An arginine on a loop of ribosomal protein L30E, from Oscillospiraceae, is the landmark of this binding site. Around it, the target's helices offer a patch of hydrophobic side chains bordered by lysines. Our starting point is a helical minibinder of 93 residues.

Target: MSVSKEKLFGLLTICRKAGRMTMGFDSVKESILTDKAKAVFLASDISAKTEKEVRFFADQKAVPVHCIDATIAEIEFSVGRKAGVIGICDEGFAKKLTELIG

Starting binder: PSIKEHEKIDEVLIKVLKKNLPEKEAEENIKVYSAFSPEIRALIYKLAVGEEISNKEFDELKKRMDGEILIDLLMKLAEHSDEIEELMKKLNQ

Every structure and binding change here is a computational prediction, not an experimental observation. Each step tries one or more mutations on the template, meaning the best design so far, and is judged against it.

Q: In step 1, is the L47M+I71Y+E79W variant a stronger binder than the template, or a weaker one?

A: A weaker one, by prediction. In the template, binder Leu47 rests against target Lys17 and Ala18, binder Ile71 against target Gly92, Phe93 and Lys96, and binder Glu79 forms a salt bridge with target Lys7. The variant cannot be placed reliably. Added bulk and the lost charge are both suspects, but no single mutation can be blamed.

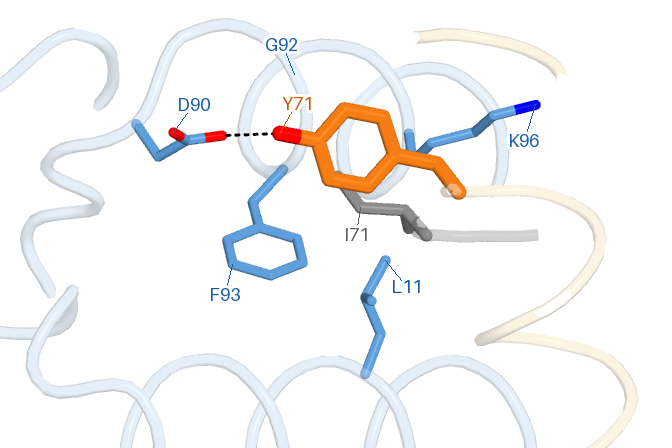
I71Y near target Gly92, Phe93 and Lys96, with the old side chain gray, the new one orange and target residues blue. Dashes in these pictures mark polar contacts in a single prediction; the text goes by what most predictions agree on, which may be fewer bonds.

Q: Step 2 is L47E: keep or toss, binding-wise?

A: Toss; predicted binding worsens sharply, and the binder's position becomes uncertain. Leu47, in the binder's third helix, covers target Ala18 and touches Lys17. Glutamate might seem a natural partner for a lysine, but burying its charge against a methyl group is probably costly.

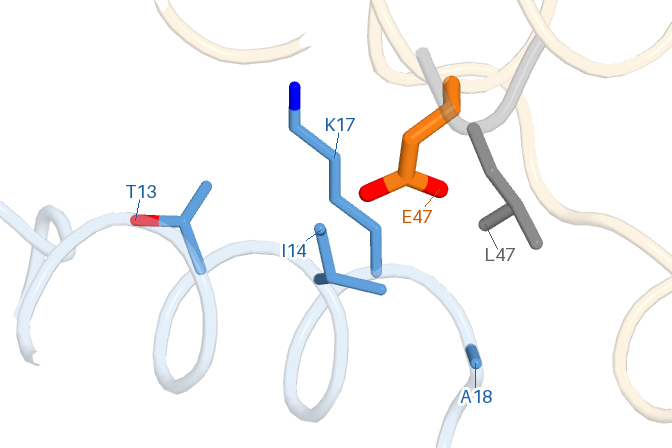
L47E beside target Ile14, Lys17 and Ala18.

Q: True or false: with A78L in step 3, the binder no longer binds as well as the template.

A: True, it is predicted to bind less well. Ala78, in the binder's fifth helix, sits against target Ile14. With leucine, no dependable arrangement emerges, which suggests too little room for a larger side chain.

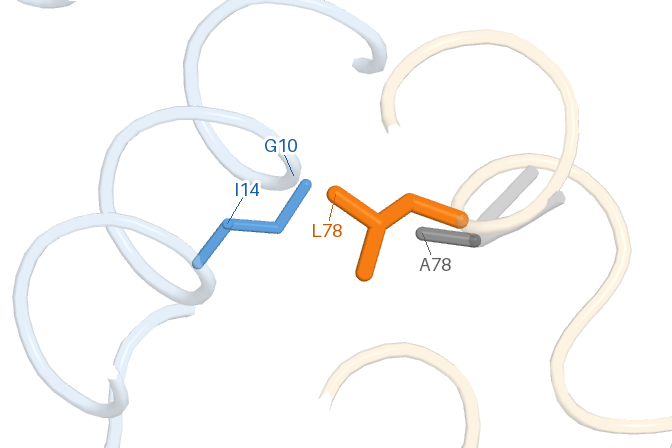
A78L laid onto the template's pose, near target Gly10 and Ile14.

Q: What's the binding verdict on F58Y in step 4?

A: Very favorable: predicted binding is much stronger, and this becomes the template. In the binder's fourth helix, tyrosine touches the same target residues as phenylalanine did: Ala18, Arg20 and Phe93. Its hydroxyl may suit the polar edge of this patch, though no new hydrogen bond appears. Binder Lys62 also ends up near the like-charged target Arg20, so the contacts leave the gain unexplained.

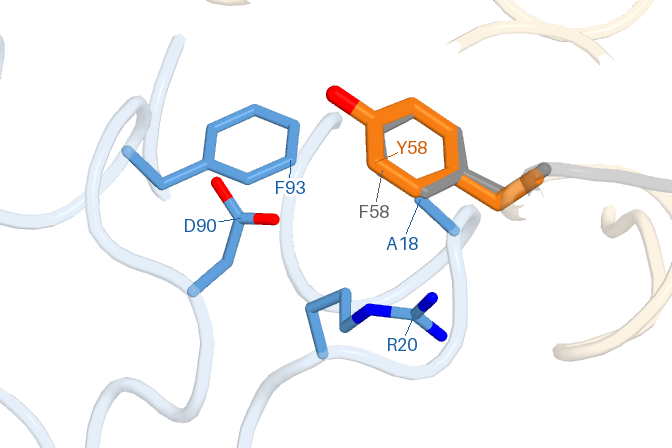
F58Y among target Ala18, Arg20, Asp90 and Phe93.

Q: Step 5 brings E52V. A stronger binder than the template, or a weaker one?

A: A far weaker one, the prediction says. Binder Glu52 lies against target Lys17, in a loop where binder Gly50 and Ile53 use their backbones to hydrogen-bond to that lysine. Valine only grazes it, and binder Lys62 moves away from target Arg20. A side chain that branches so near the backbone may sit awkwardly in this loop.

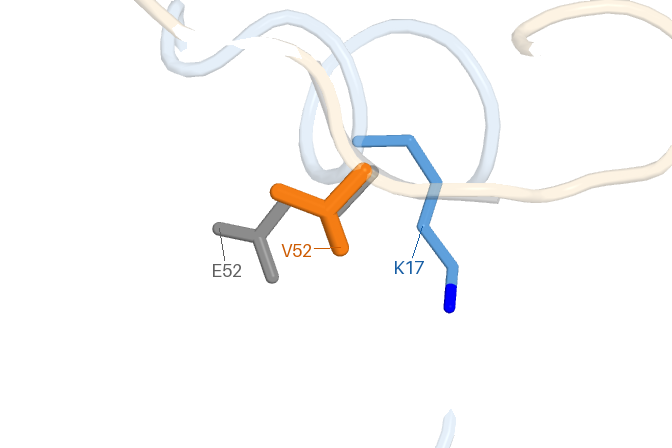
E52V next to target Lys17.

Q: G67S, step 6: keep or toss?

A: Keep; predicted binding improves, and Ser67 joins the template. Gly67, in the binder's fifth helix, has no lasting contact with the target, and serine merely brushes target Gly92. That touch explains little; replacing a flexible glycine may instead steady the helix.

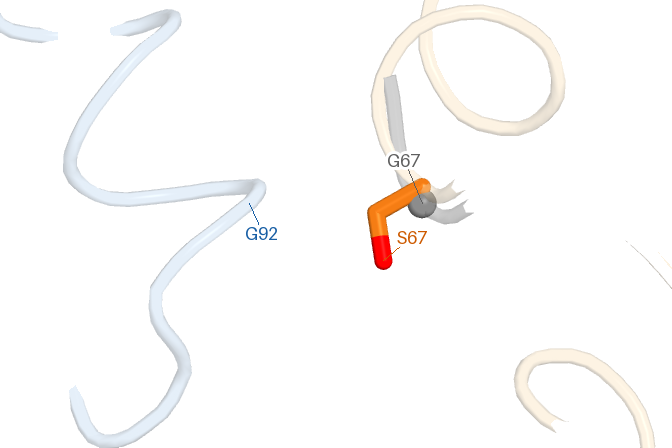
G67S near target Gly92.

Q: True or false: L47V, in step 7, leaves the binder weaker than the template.

A: True, and by a wide predicted margin. The variant finds no well-defined placement. Valine is hydrophobic but shorter than leucine, so it may fail to reach target Lys17 and Ala18. Being nonpolar is apparently not enough here.

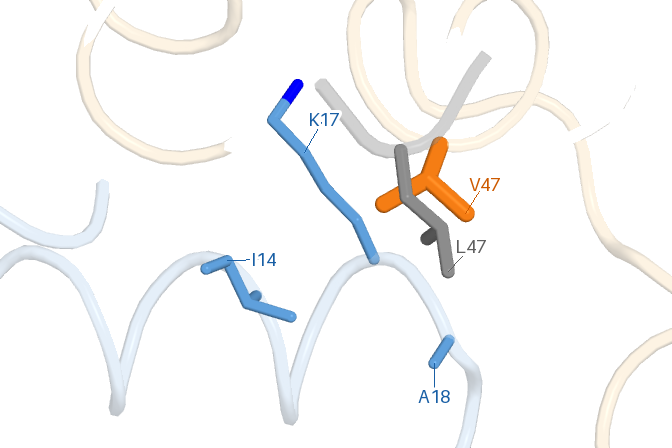
L47V facing target Ile14, Lys17 and Ala18.

Q: What's the verdict on step 8, D72M?

A: Strongly unfavorable: much weaker predicted binding. Asp72, in the binder's fifth helix, forms a salt bridge with target Lys96. Methionine still leans on that lysine but cannot balance its charge, the likely reason for the loss.

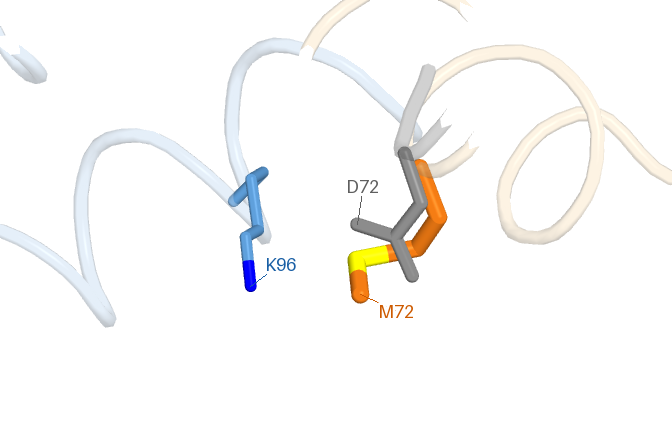
D72M beside target Lys96.

Q: Which better describes the K62R variant of step 9: stronger than the template, or weaker?

A: Weaker, as modelled. Lys62, in the binder's fourth helix, pairs with target Asp90 while lying close to target Arg20. Arginine keeps the salt bridge and loses that like-charge neighbor, which sounds helpful. The contacts don't account for this result.

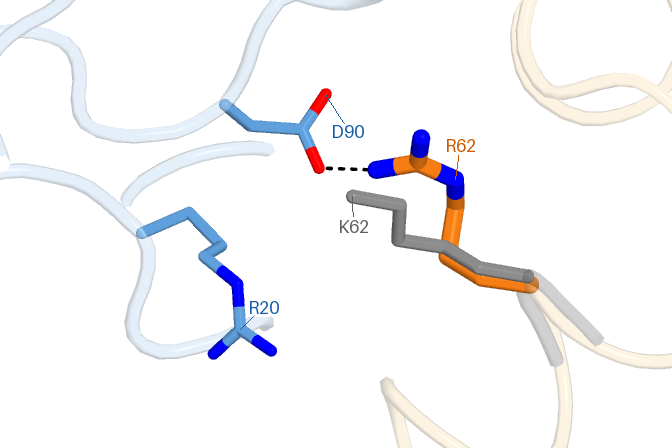
K62R with target Arg20 and Asp90.

Q: Keep or toss L47G, in step 10?

A: Toss; expected binding falls steeply, and the complex has no trustworthy arrangement. Glycine removes the side chain that meets target Lys17 and Ala18, probably leaving a gap and loosening the binder's helix too.

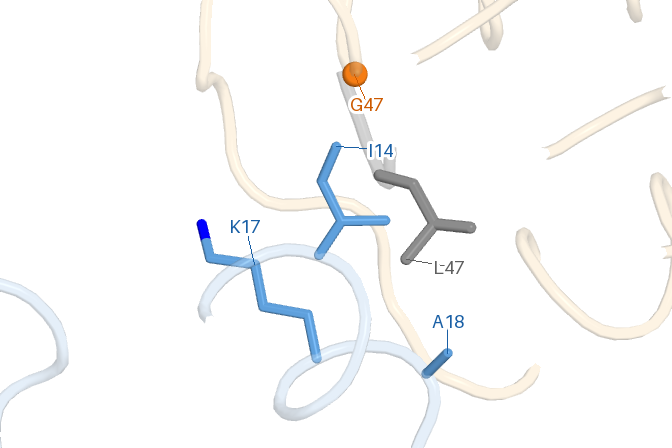
L47G opposite target Ile14, Lys17 and Ala18.

Q: Step 11 returns to L47E, now alongside Tyr58 and Ser67. True or false: it binds less well than the template.

A: True, far less well in the prediction, again with no reliable placement. Gains elsewhere don't rescue the swap of leucine for a charged side chain against target Lys17 and Ala18.

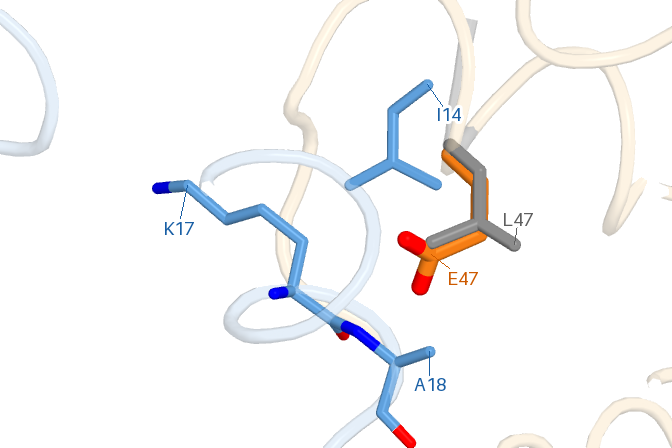
L47E laid onto the template's pose, near target Ile14, Lys17 and Ala18.

Q: How does the binding verdict go for Y58Q in step 12?

A: Unfavorable: predicted binding is far weaker. Glutamine keeps target Ala18 and picks up Gly19, but gives up the ring's contacts with Arg20 and Phe93. Binder Asn55 loses its contact with target Gly19 and a hydrogen bond to Arg20, while binder Asp59 loses its salt bridge to that arginine. New contacts, including a salt bridge from binder Glu52 to target Arg16, don't compensate. The aromatic ring seems to organize this whole corner.

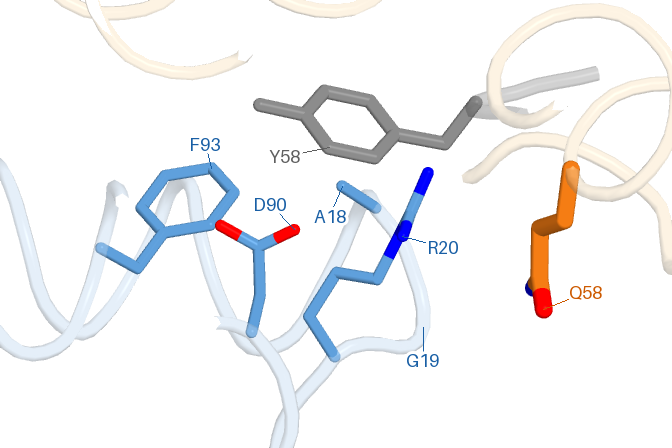
Y58Q among target Ala18, Gly19, Arg20 and Phe93.

Q: Step 13 tries E52A. Stronger than the template, or weaker?

A: Stronger, by prediction, so Ala52 is carried forward. Alanine keeps the contact that glutamate makes with target Lys17, so the negative charge looks dispensable. Given valine's result, this loop may prefer a side chain unbranched near the backbone, though the contacts don't show why alanine beats glutamate.

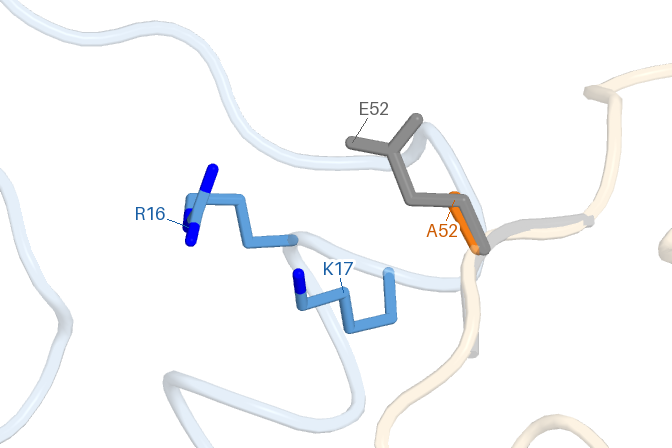
E52A near target Arg16 and Lys17.

Q: N55L in step 14: keep or toss, binding-wise?

A: Toss; modelled binding gets much worse. Asn55, in the binder's fourth helix, touches target Gly19 and hydrogen-bonds to Arg20, with both side-chain and backbone atoms involved. Leucine retains only the Gly19 contact, and binder Lys62 drifts from target Arg20. Similar size seems no substitute for a polar amide.

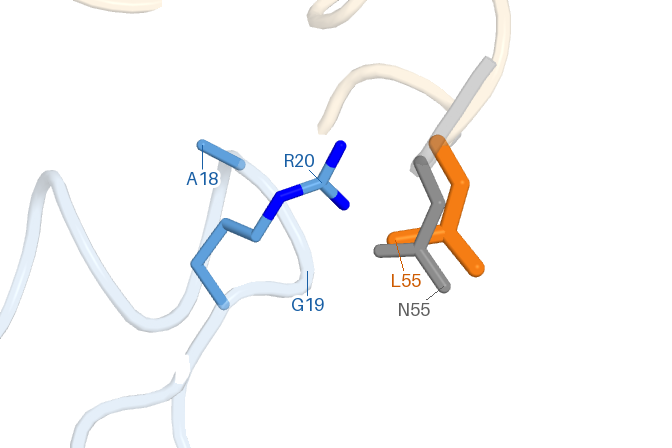
N55L beside target Ala18, Gly19 and Arg20.

Q: True or false: with I40E+A42V+E68D in step 15, the binder falls behind the template.

A: False; it is predicted to bind better, and all three mutations enter the template. Positions 40 and 42, in the binder's third helix, make no sustained target contact before or after. Binder Glu68, which pairs with target Lys95 in the starting design, by now sits near the like-charged target Glu99. The shorter aspartate bridges to target Lys95 and touches Lys96, while binder Met75 loses its contact with Lys96. Better charge pairing is a plausible cause, but the mutations are not tested separately.

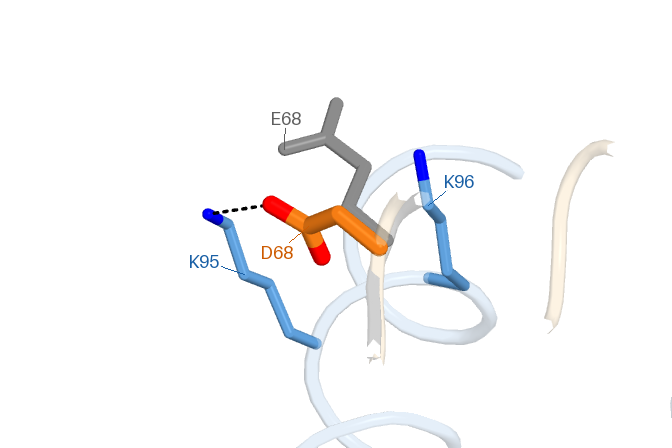
E68D with target Lys95 and Lys96.

Q: What's the binding verdict on L47Q+D68N+E79R, step 16?

A: Heavily unfavorable: predicted binding drops, with no convincing placement. The mutations put a polar group against target Lys17 and Ala18, neutralize the partner of target Lys95, and replace the partner of target Lys7 with a positive charge. Any or all could contribute.

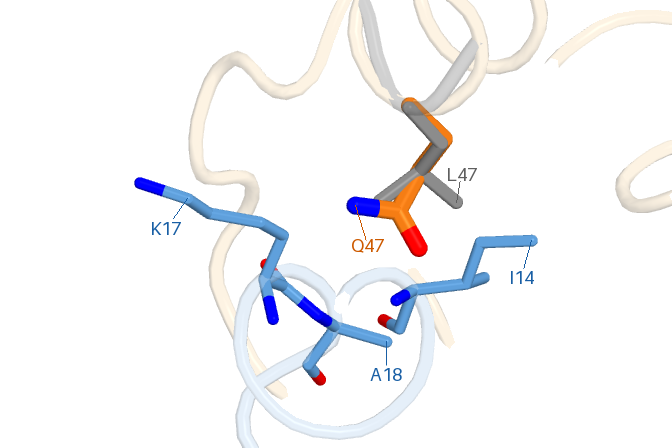
L47Q laid onto the template's pose, near target Ile14, Lys17 and Ala18.

Q: In step 17, does L74F make a stronger binder than the template, or a weaker one?

A: A much weaker one, as computed. Leu74, in the binder's fifth helix, rests on target Ile14. Phenylalanine does too, but the backbone hydrogen bond between binder Asn55 and target Arg20 disappears. The larger ring may nudge the binder out of position.

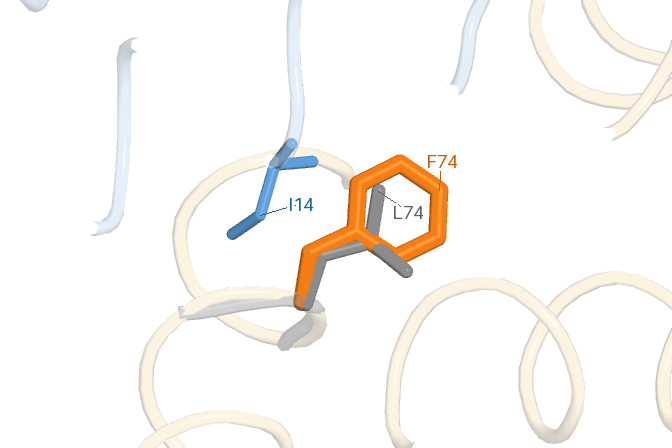
L74F against target Ile14.

The best design overall comes from step 15 and carries I40E+A42V+E52A+F58Y+G67S+E68D. It is predicted to bind far better than the start, with a confidently modelled interface.

Final binder: PSIKEHEKIDEVLIKVLKKNLPEKEAEENIKVYSAFSPEERVLIYKLAVGEAISNKEYDELKKRMDSDILIDLLMKLAEHSDEIEELMKKLNQ

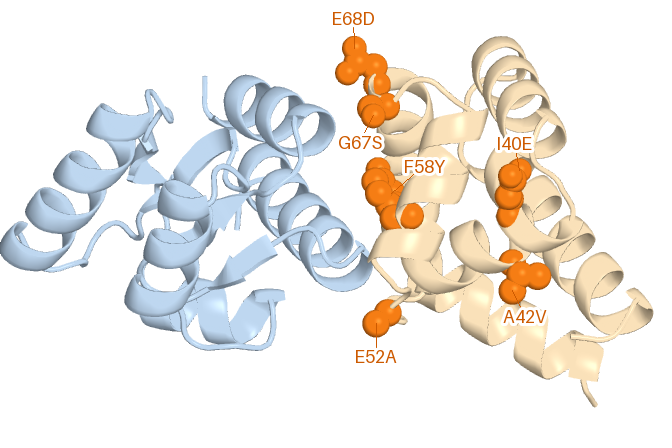
The whole final complex, with the target pale blue, the binder pale orange and side chains that differ from the start as orange spheres.

So what does this target want? The predictions favor a closely fitted hydrophobic core: binder Leu47 against target Lys17 and Ala18, and binder Leu74 and Ala78 against target Ile14. Binder Ile71, by target Phe93, and Met75, on target Leu11, complete it, though neither is tested alone. Around target Arg20, they favor an aromatic ring at binder position 58, preferably tyrosine, with Asn55 supplying hydrogen bonds and Asp59 a salt bridge. The binder loop that grips target Lys17 through its backbone does best with alanine at 52, and serine beats glycine at binder position 67.

At the rim, the favored design matches charges: binder Asp68, Asp72 and Glu79 meet target Lys95, Lys96 and Lys7, and binder Lys62 meets target Asp90. On the binder, the predictions argue against shrinking or charging Leu47, enlarging Leu74 or Ala78, putting valine at 52 or arginine at 62, losing the ring at 58, and trading Asn55 or Asp72 for a hydrophobic side chain.